The target is a bacterial isochorismatase.

Target sequence: MERTRLTPDRIRADVAEVLGVAPGDVADDVPVIDQGMDSIRLMTLVERWRAEGADIDLMDLAEQPTVARWLTLLAR

Starting antibody Fv, numbered sequentially along each chain: VH: QVQLVQSGAEVKKPGSSVKVSCEASGVTLIAADFSWVRQAPGQGLEWMGGIIPVFGRTNYAQKFQGRVTITADGLTSTVYMELSRLRSEDTAVYFCARQESVDDVGSYYLDIWGQGTMVTVSA VL: DIQMTQSPSSLSASVGDRVTITCRASQSVRNFLNWYQQKPGKAPSLLIFSASSLYSGVPSRFSGSGSGTDFTLTISSLQPEDFATYYCQQGSFNISTFGQGTKVEIK

Backbone model:
Amino acid sequence: MERTRLTPDRIRADVAEVLGVAPGDVADDVPVIDQGMDSIRLMTLVERWRAEGADIDLMDLAEQPTVARWLTLLAR
Amino acid sequence: QVQLVQSGAEVKKPGSSVKVSCEASGVTLIAADFSWVRQAPGQGLEWMGGIIPVFGRTNYAQKFQGRVTITADGLTSTVYMELSRLRSEDTAVYFCARQESVDDVGSYYLDIWGQGTMVTVSA
Amino acid sequence: DIQMTQSPSSLSASVGDRVTITCRASQSVRNFLNWYQQKPGKAPSLLIFSASSLYSGVPSRFSGSGSGTDFTLTISSLQPEDFATYYCQQGSFNISTFGQGTKVEIK
Repeated sequence: MERTRLTPDRIRADVAEVLGVAPGDVADDVPVIDQGMDSIRLMTLVERWRAEGADIDLMDLAEQPTVARWLTLLAR
Repeated sequence: QVQLVQSGAEVKKPGSSVKVSCEASGVTLIAADFSWVRQAPGQGLEWMGGIIPVFGRTNYAQKFQGRVTITADGLTSTVYMELSRLRSEDTAVYFCARQESVDDVGSYYLDIWGQGTMVTVSA
Repeated sequence: DIQMTQSPSSLSASVGDRVTITCRASQSVRNFLNWYQQKPGKAPSLLIFSASSLYSGVPSRFSGSGSGTDFTLTISSLQPEDFATYYCQQGSFNISTFGQGTKVEIK
């Protein structure tokens, strides 16, 4: 199975993209909903990261709703 | 295809509460966001609040804060709006609507609407 | 909460007329402004989102413009099915507000 590169920088860039901000404007320790996340943008990330090999679903991300927690989840 | 089907008309007395249901089909409830909007007879649209079920988060218009509660039940794919301490001016049609996100910013629009539920508040 | 004020409250027009409806926000909403059409006894229908983007299936005679606080909905050539009430709505993250509506009637 080919490994996918979901680095911390890539994860932040993907989050920034769906939120419409620069990667440096993503706050790792602030709940993503307070940064403009919603269900559709979250599903977009889930689908993208699954396509790149991540073993996660929508609730994995929603139950730990900060980028800091997501970096831990996606590190495998 | 997403469809929103609301509960039937209600007649309520002042001081009571009403709970309107909105059953969603064609979508997993936690993958969709919703708003409640009301319209008094002959009047305009008034946004009451919204829910993001996946995060368990609600937001309410200032006017309704403390009287409105929006909830979601994933088992029945149903969103609810409860309005307490009813007054005659709460007589209105109550709509649920699906929120859809805009790609490039944190904004949304309401693209799928329920048929509306008439709530009449009278002595 | 942000207040949205539409102008005019009502207007009378003939088929073929150019109709312009304005919406003013009490503070900047950037381009987070949507337009809806509502016919009597029906739920609203989305026309325009993000100030100027035409929703799928909406006729091209509808257009939107503006940003910040001042927005305009234009119907370039009014058709019989366009006699309805029109609402603007700011749709930012967690709080939304509708304008009071503009009723477009047959002259």

All structures and binding effects described here are computed predictions, not experimental measurements.

## Design 1: F55W and S101T

Heavy-chain F55W and S101T together lower predicted affinity. In the parent sequence, Phe55 of CDR-H2 lies in a largely hydrophobic target patch that includes Val32, Ile33, Met37, Leu42, Ala62 and Pro65. Ser101 of CDR-H3 hydrogen-bonds to target Asp38 and Arg41. Either larger side chain could crowd its site, but the new complex is too uncertain to show this.

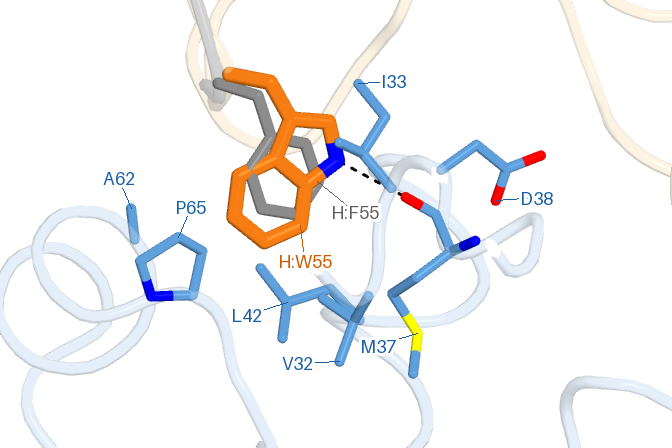
Heavy-chain F55W, with the old side chain gray, the new one orange, and target residues including Ile33, Met37 and Leu42 blue. Each close-up shows one of several predicted models, with close polar atoms joined by dashes; the text goes by what most predictions agree on, which may be fewer bonds.

## Design 2: A31K

Heavy-chain A31K is predicted to be beneficial. Ala31 of CDR-H1 only grazes target Ser39, Ile40, Met43 and Leu58, whereas lysine rests against Met43. No salt bridge appears, so the gain plausibly comes from its long aliphatic stem meeting the methionine. K31 becomes the lysine of the parent sequence from here.

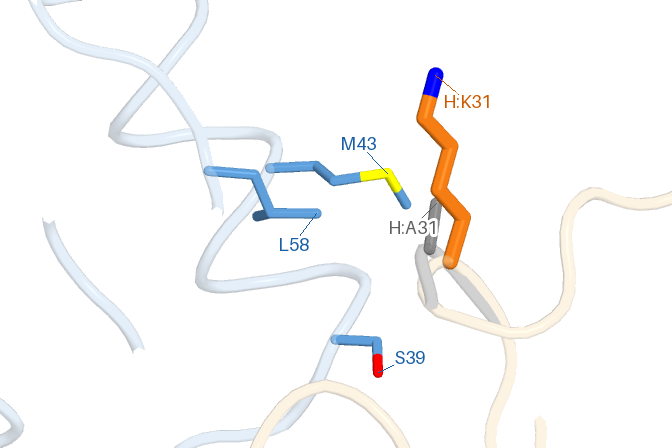
Heavy-chain A31K beside target Ser39, Met43 and Leu58.

## Design 3: D104S

Heavy-chain D104S is predicted to be neutral and is not kept. The backbone of Asp104, in CDR-H3, hydrogen-bonds to target Arg41, while serine makes only marginal contact there. Neither that bond nor the carboxylate seems to contribute much overall.

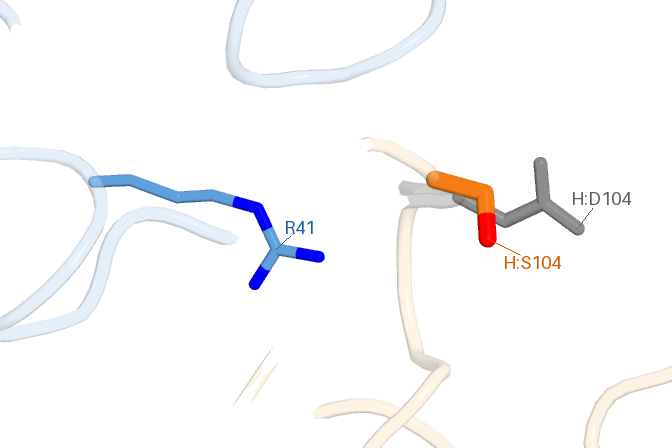
Heavy-chain D104S near target Arg41.

## Design 4: I30V and F93V

Combining heavy-chain I30V with light-chain F93V is inferior by the score. Ile30 of CDR-H1 leans on target Leu58, which valine scarcely reaches. Phe93 of CDR-L3 lies against target Asp34 and Gly36, and its replacement makes no consistent contact. Lost packing is the likely cost, though it cannot be divided between the edits.

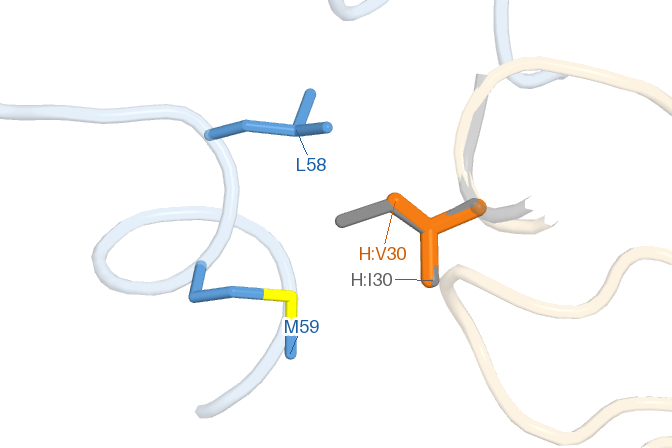
Heavy-chain I30V opposite target Leu58 and Met59.

## Design 5: S101Q

Predicted affinity is lower with heavy-chain S101Q. Serine's hydroxyl bonds to target Asp38, and the glutamine design cannot be placed reliably. Since glutamine can also donate hydrogen bonds, the site may need a short side chain as well as a polar one.

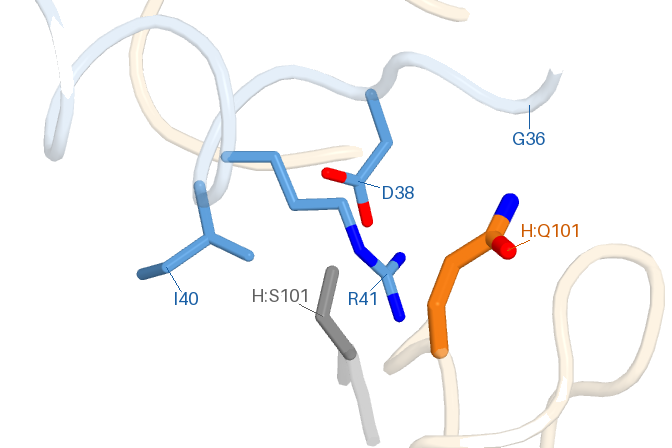
Heavy-chain S101Q among target Gly36, Asp38, Ile40 and Arg41.

## Design 6: D33Y and I52Q

Heavy-chain D33Y with I52Q is predicted to be strongly deleterious. Asp33 of CDR-H1 hydrogen-bonds to both the backbone and side chain of target Ser39, while Ile52 of CDR-H2 sits against target Ile33 and Asp38. Tyrosine is unlikely to reproduce that compact grip, and glutamine makes a packing residue polar. Either could matter, as no dependable binding geometry emerges.

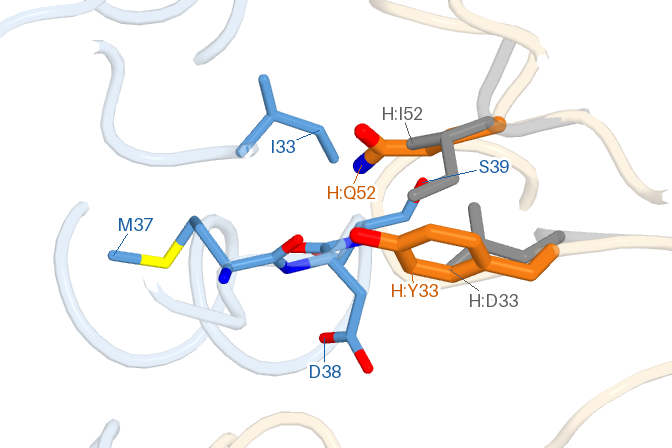
Heavy-chain D33Y and I52Q, overlaid on the parent's pose, with target Ile33, Met37, Asp38 and Ser39.

## Design 7: F55P and G106I

The heavy-chain pair F55P and G106I is far inferior by the score. Proline removes the aromatic ring from the target's hydrophobic patch and constrains the CDR-H2 backbone. Gly106 of CDR-H3 only brushes target Leu19 and Arg41, but isoleucine could restrict the loop's shape. Both explanations are inferences, because the new interface is poorly defined.

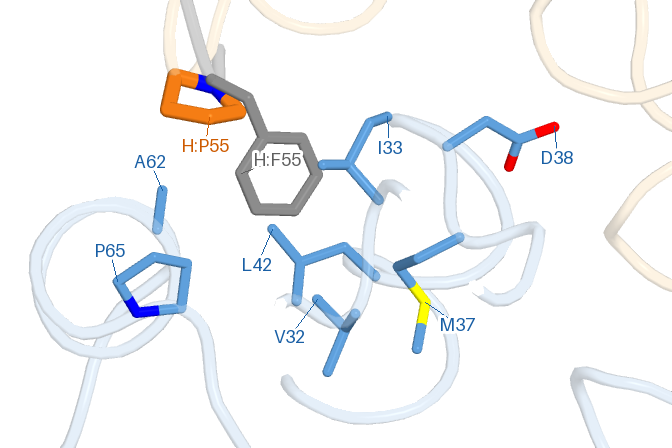
Heavy-chain F55P, overlaid on the parent's pose, with target residues including Val32, Leu42 and Pro65.

## Design 8: K31R and I52N

With heavy-chain K31R and I52N, predicted affinity is much lower. Arginine retains the long, positively charged character of the lysine beside target Met43. Asparagine is the sharper change, putting an amide where isoleucine meets target Ile33. That makes I52N the chemical suspect, although this design neither separates the edits nor gives trustworthy contacts.

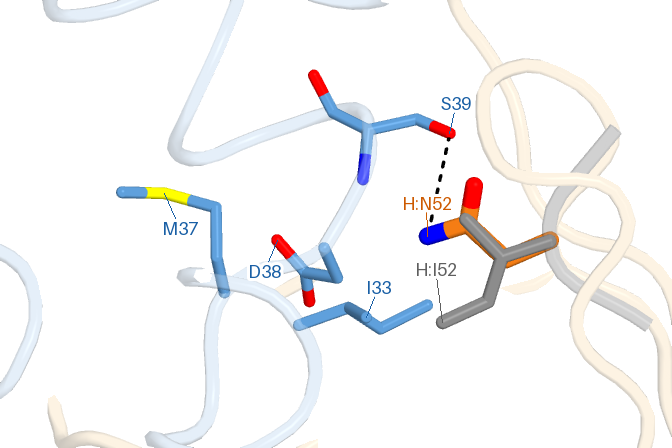
Heavy-chain I52N near target Ile33, Met37, Asp38 and Ser39.

## Design 9: D33A and G106A

Heavy-chain D33A plus G106A is predicted to be highly deleterious. Alanine at position 33 removes a potentially repulsive charge near target Asp38, but also the group that bonds to Ser39. Those bonds may outweigh the repulsion, or the methyl added at position 106 may disturb CDR-H3. The structure is too uncertain to decide.

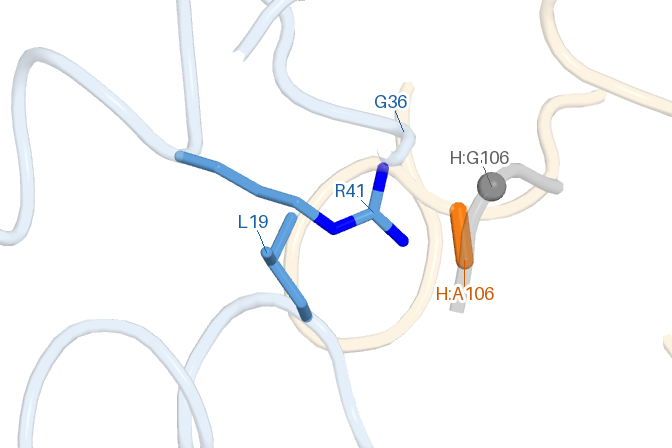
Heavy-chain G106A, overlaid on the parent's pose, with target Leu19, Gly36 and Arg41.

## Design 10: V102E and D104G

Predicted affinity is higher with heavy-chain V102E and D104G. Previously, both positions hydrogen-bond through their backbones to target Arg41. Now Gly104 pairs its backbone with those of target Glu17 and Val18, Glu102 only skims Val18 and Arg41, and heavy-chain Val105 loses its packing against target Leu19.

Glycine's flexibility and lack of a side chain may let the loop approach the end of this target helix, though a contribution from Glu102 cannot be excluded. Both edits enter the parent sequence.

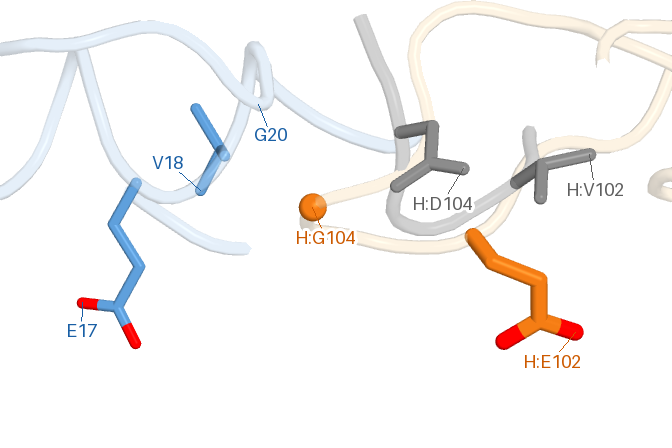
Heavy-chain V102E and D104G near target Glu17, Val18 and Gly20, with the old binder overlaid on the new pose.

## Design 11: K31R

Heavy-chain K31R alone leaves predicted affinity about the same, so lysine stays. In the current parent sequence, Lys31 contacts target Met43 and makes a backbone hydrogen bond to Ser39. Arginine keeps only the Met43 contact, suggesting that a long stem is what counts. This also points toward I52N as the trouble in design 8, albeit on a different background.

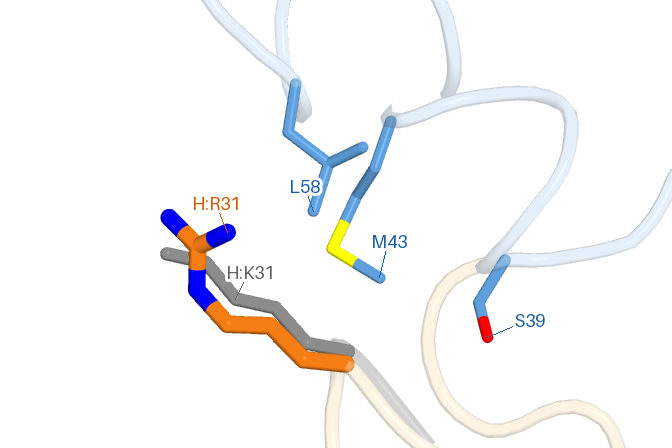
Heavy-chain K31R beside target Ser39, Met43 and Leu58.

## Design 12: G104I and G106R

Heavy-chain G104I with G106R is predicted to be deleterious. Ile104 rests against target Glu17 but gives up the backbone bonds to Glu17 and Val18. Arg106 lies against target Leu19 and bonds to its backbone, and heavy-chain Ser101 gains a bond to target Arg41. These additions apparently fail to repay the lost backbone pairing or the glycines' flexibility.

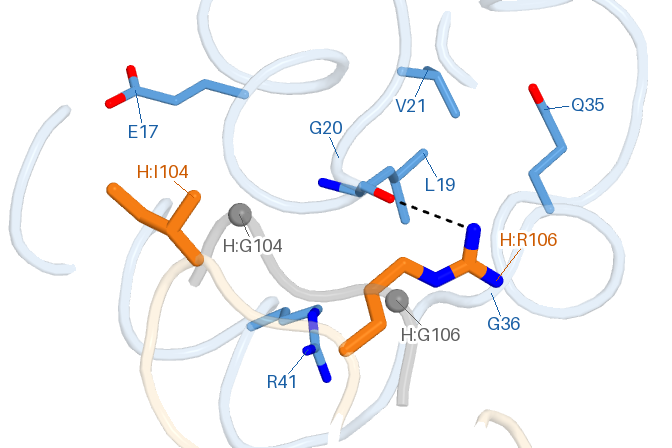
Heavy-chain G104I and G106R with target residues including Glu17, Leu19 and Arg41.

## Design 13: A32Y and G104K

The design carrying heavy-chain A32Y and G104K is much inferior by the score. Lys104 forms a salt bridge with target Glu17, but the backbone pairing disappears again. Tyr32, like the alanine it replaces, hardly engages target Ser39, so its contacts explain little. The cost may lie in the lost pairing, in accommodating a ring within CDR-H1, or both.

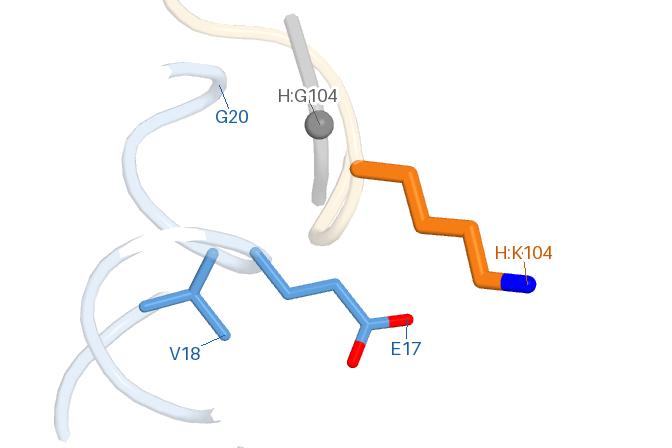
Heavy-chain G104K beside target Glu17, Val18 and Gly20.

## Design 14: D33E

Heavy-chain D33E sharply lowers predicted affinity, and the antibody no longer has a well-defined placement. This single edit preserves the charge and adds just a methylene. The bonds from Asp33 to target Ser39 therefore seem to depend on exact reach, and a longer acid might also stray closer to target Asp38.

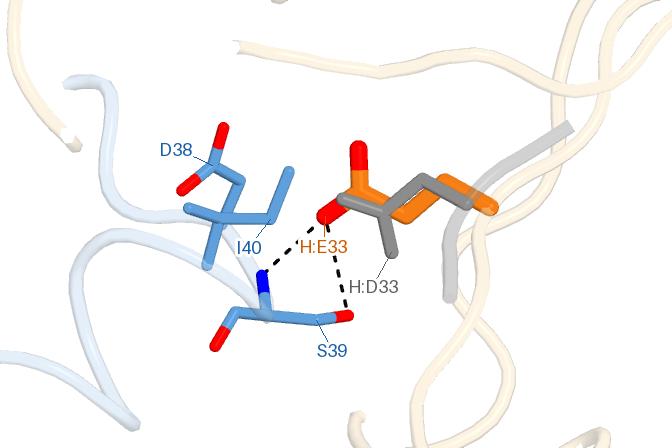
Heavy-chain D33E facing target Asp38, Ser39 and Ile40.

## Design 15: D103V and Y108R

Heavy-chain D103V with Y108R is superior by the score. Val103 gives up aspartate's hydrogen bond to target Thr44 but keeps the packing with Val18 and Thr44 and extends it to Ile40 and Arg41, a surface with plenty of aliphatic carbon. Where Tyr108 has no lasting contact, Arg108 forms a salt bridge with target Asp38 and bonds to the backbones of Gly36 and Met37.

Heavy-chain Ser101 and the Glu102 backbone also gain bonds to target Arg41. Together these gains seem to outweigh bringing Arg108 near that positive residue. Both CDR-H3 edits are carried forward, with their separate contributions unknown.

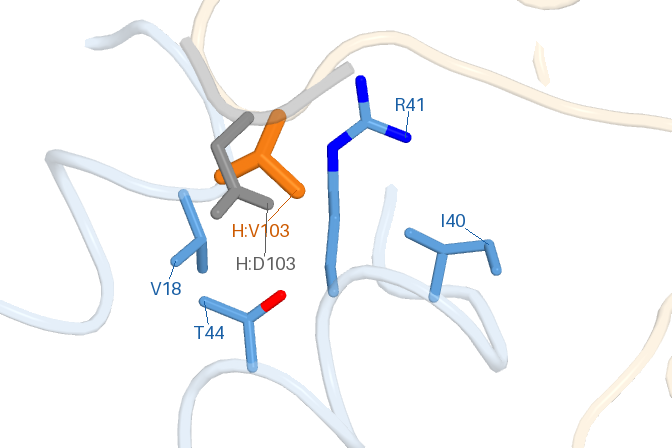
Heavy-chain D103V among target Val18, Ile40, Arg41 and Thr44.

## Design 16: D33N and F55L

Heavy-chain D33N and F55L together are predicted to be strongly deleterious. Asn33 keeps the bonds to target Ser39 and adds one to Asp38. Leu55 still reaches target Leu42 and Ala62 but loses Val32, Ile33, Met37 and Pro65.

Neighbouring contacts shift too. Heavy-chain Ile30 leaves target Leu58 and Met59, and heavy-chain Arg57 loses its salt bridge to target Asp34. A new salt bridge from heavy-chain Lys31 to target Glu47 and extra contacts with Ser39 apparently do not compensate. The underfilled hydrophobic patch is the more visible explanation, but D33N is not cleared.

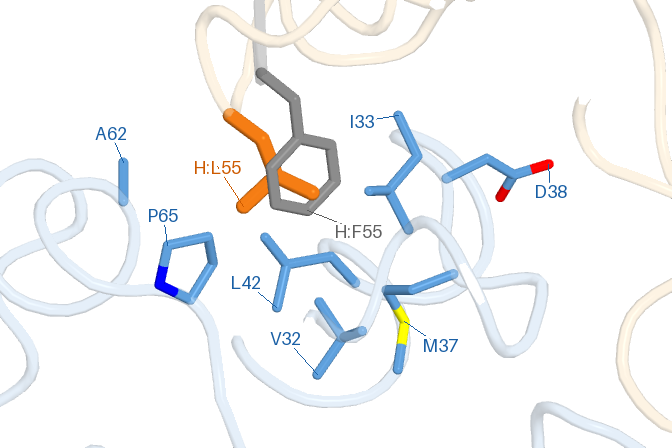
Heavy-chain F55L with target residues including Ile33, Met37, Leu42 and Ala62.

## Design 17: D33F and G104Y

Predicted affinity is far lower with heavy-chain D33F and G104Y. Phenylalanine's side chain cannot hydrogen-bond to target Ser39, and tyrosine may obstruct the backbone bond that Gly104 makes to target Val18. Without a reliable model of the complex, neither effect can be singled out.

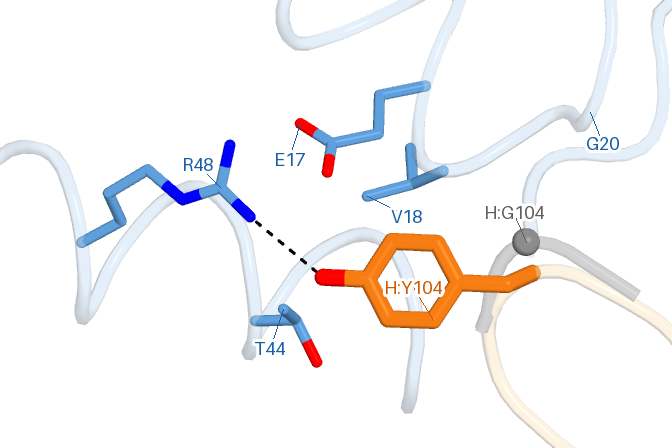
Heavy-chain G104Y near target residues including Glu17, Val18 and Gly20.

## What the predictions favor

The best overall is design 15, carrying heavy-chain A31K, V102E, D103V, D104G and Y108R. Its predicted affinity is far higher than that of the starting antibody, and its interface is modelled with moderate confidence.

Final sequence: VH: QVQLVQSGAEVKKPGSSVKVSCEASGVTLIKADFSWVRQAPGQGLEWMGGIIPVFGRTNYAQKFQGRVTITADGLTSTVYMELSRLRSEDTAVYFCARQESEVGVGSRYLDIWGQGTMVTVSA VL: DIQMTQSPSSLSASVGDRVTITCRASQSVRNFLNWYQQKPGKAPSLLIFSASSLYSGVPSRFSGSGSGTDFTLTISSLQPEDFATYYCQQGSFNISTFGQGTKVEIK

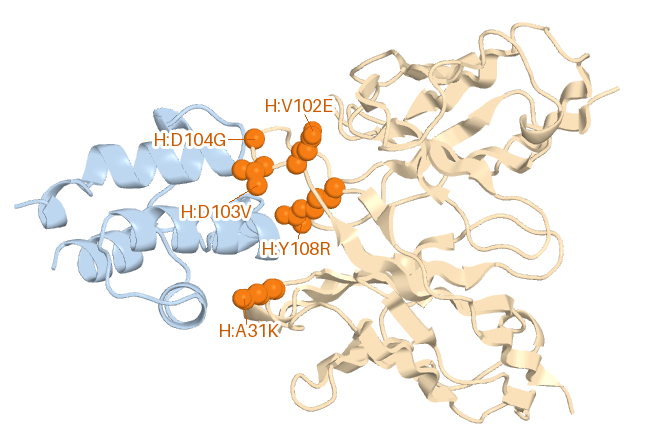
The final complex, with the target pale blue, the antibody pale orange, and side chains that differ from the start as orange spheres.

The predictions favor a closely fitted polar centre. Heavy-chain Asp33 grips target Ser39, and every design replacing it fares far worse, even with glutamate as the only edit. A small hydroxyl at heavy-chain position 101 suits target Asp38 and Arg41, while arginine at 108 complements Asp38 and the adjoining backbone.

Around that centre, they favor hydrophobic coverage. Heavy-chain Phe55 spans the target patch around Ile33 and Leu42, supported by heavy-chain Ile52 and the unedited Val54 and Arg57. Elsewhere on the heavy chain, Ile30 covers target Leu58 and Met59, a long side chain at 31 reaches Met43, and Val103 meets Val18 and Ile40. Light-chain Phe93 covers target Gly36.

At heavy-chain position 104, the favored design uses glycine to pair with the target backbone at Val18. The predictions argue against adding bulk there or at 106, shrinking the hydrophobic residues, and making position 52 polar, although these warnings rest on paired edits. New salt bridges appear to be a poor trade when they come at the expense of existing packing or backbone hydrogen bonds.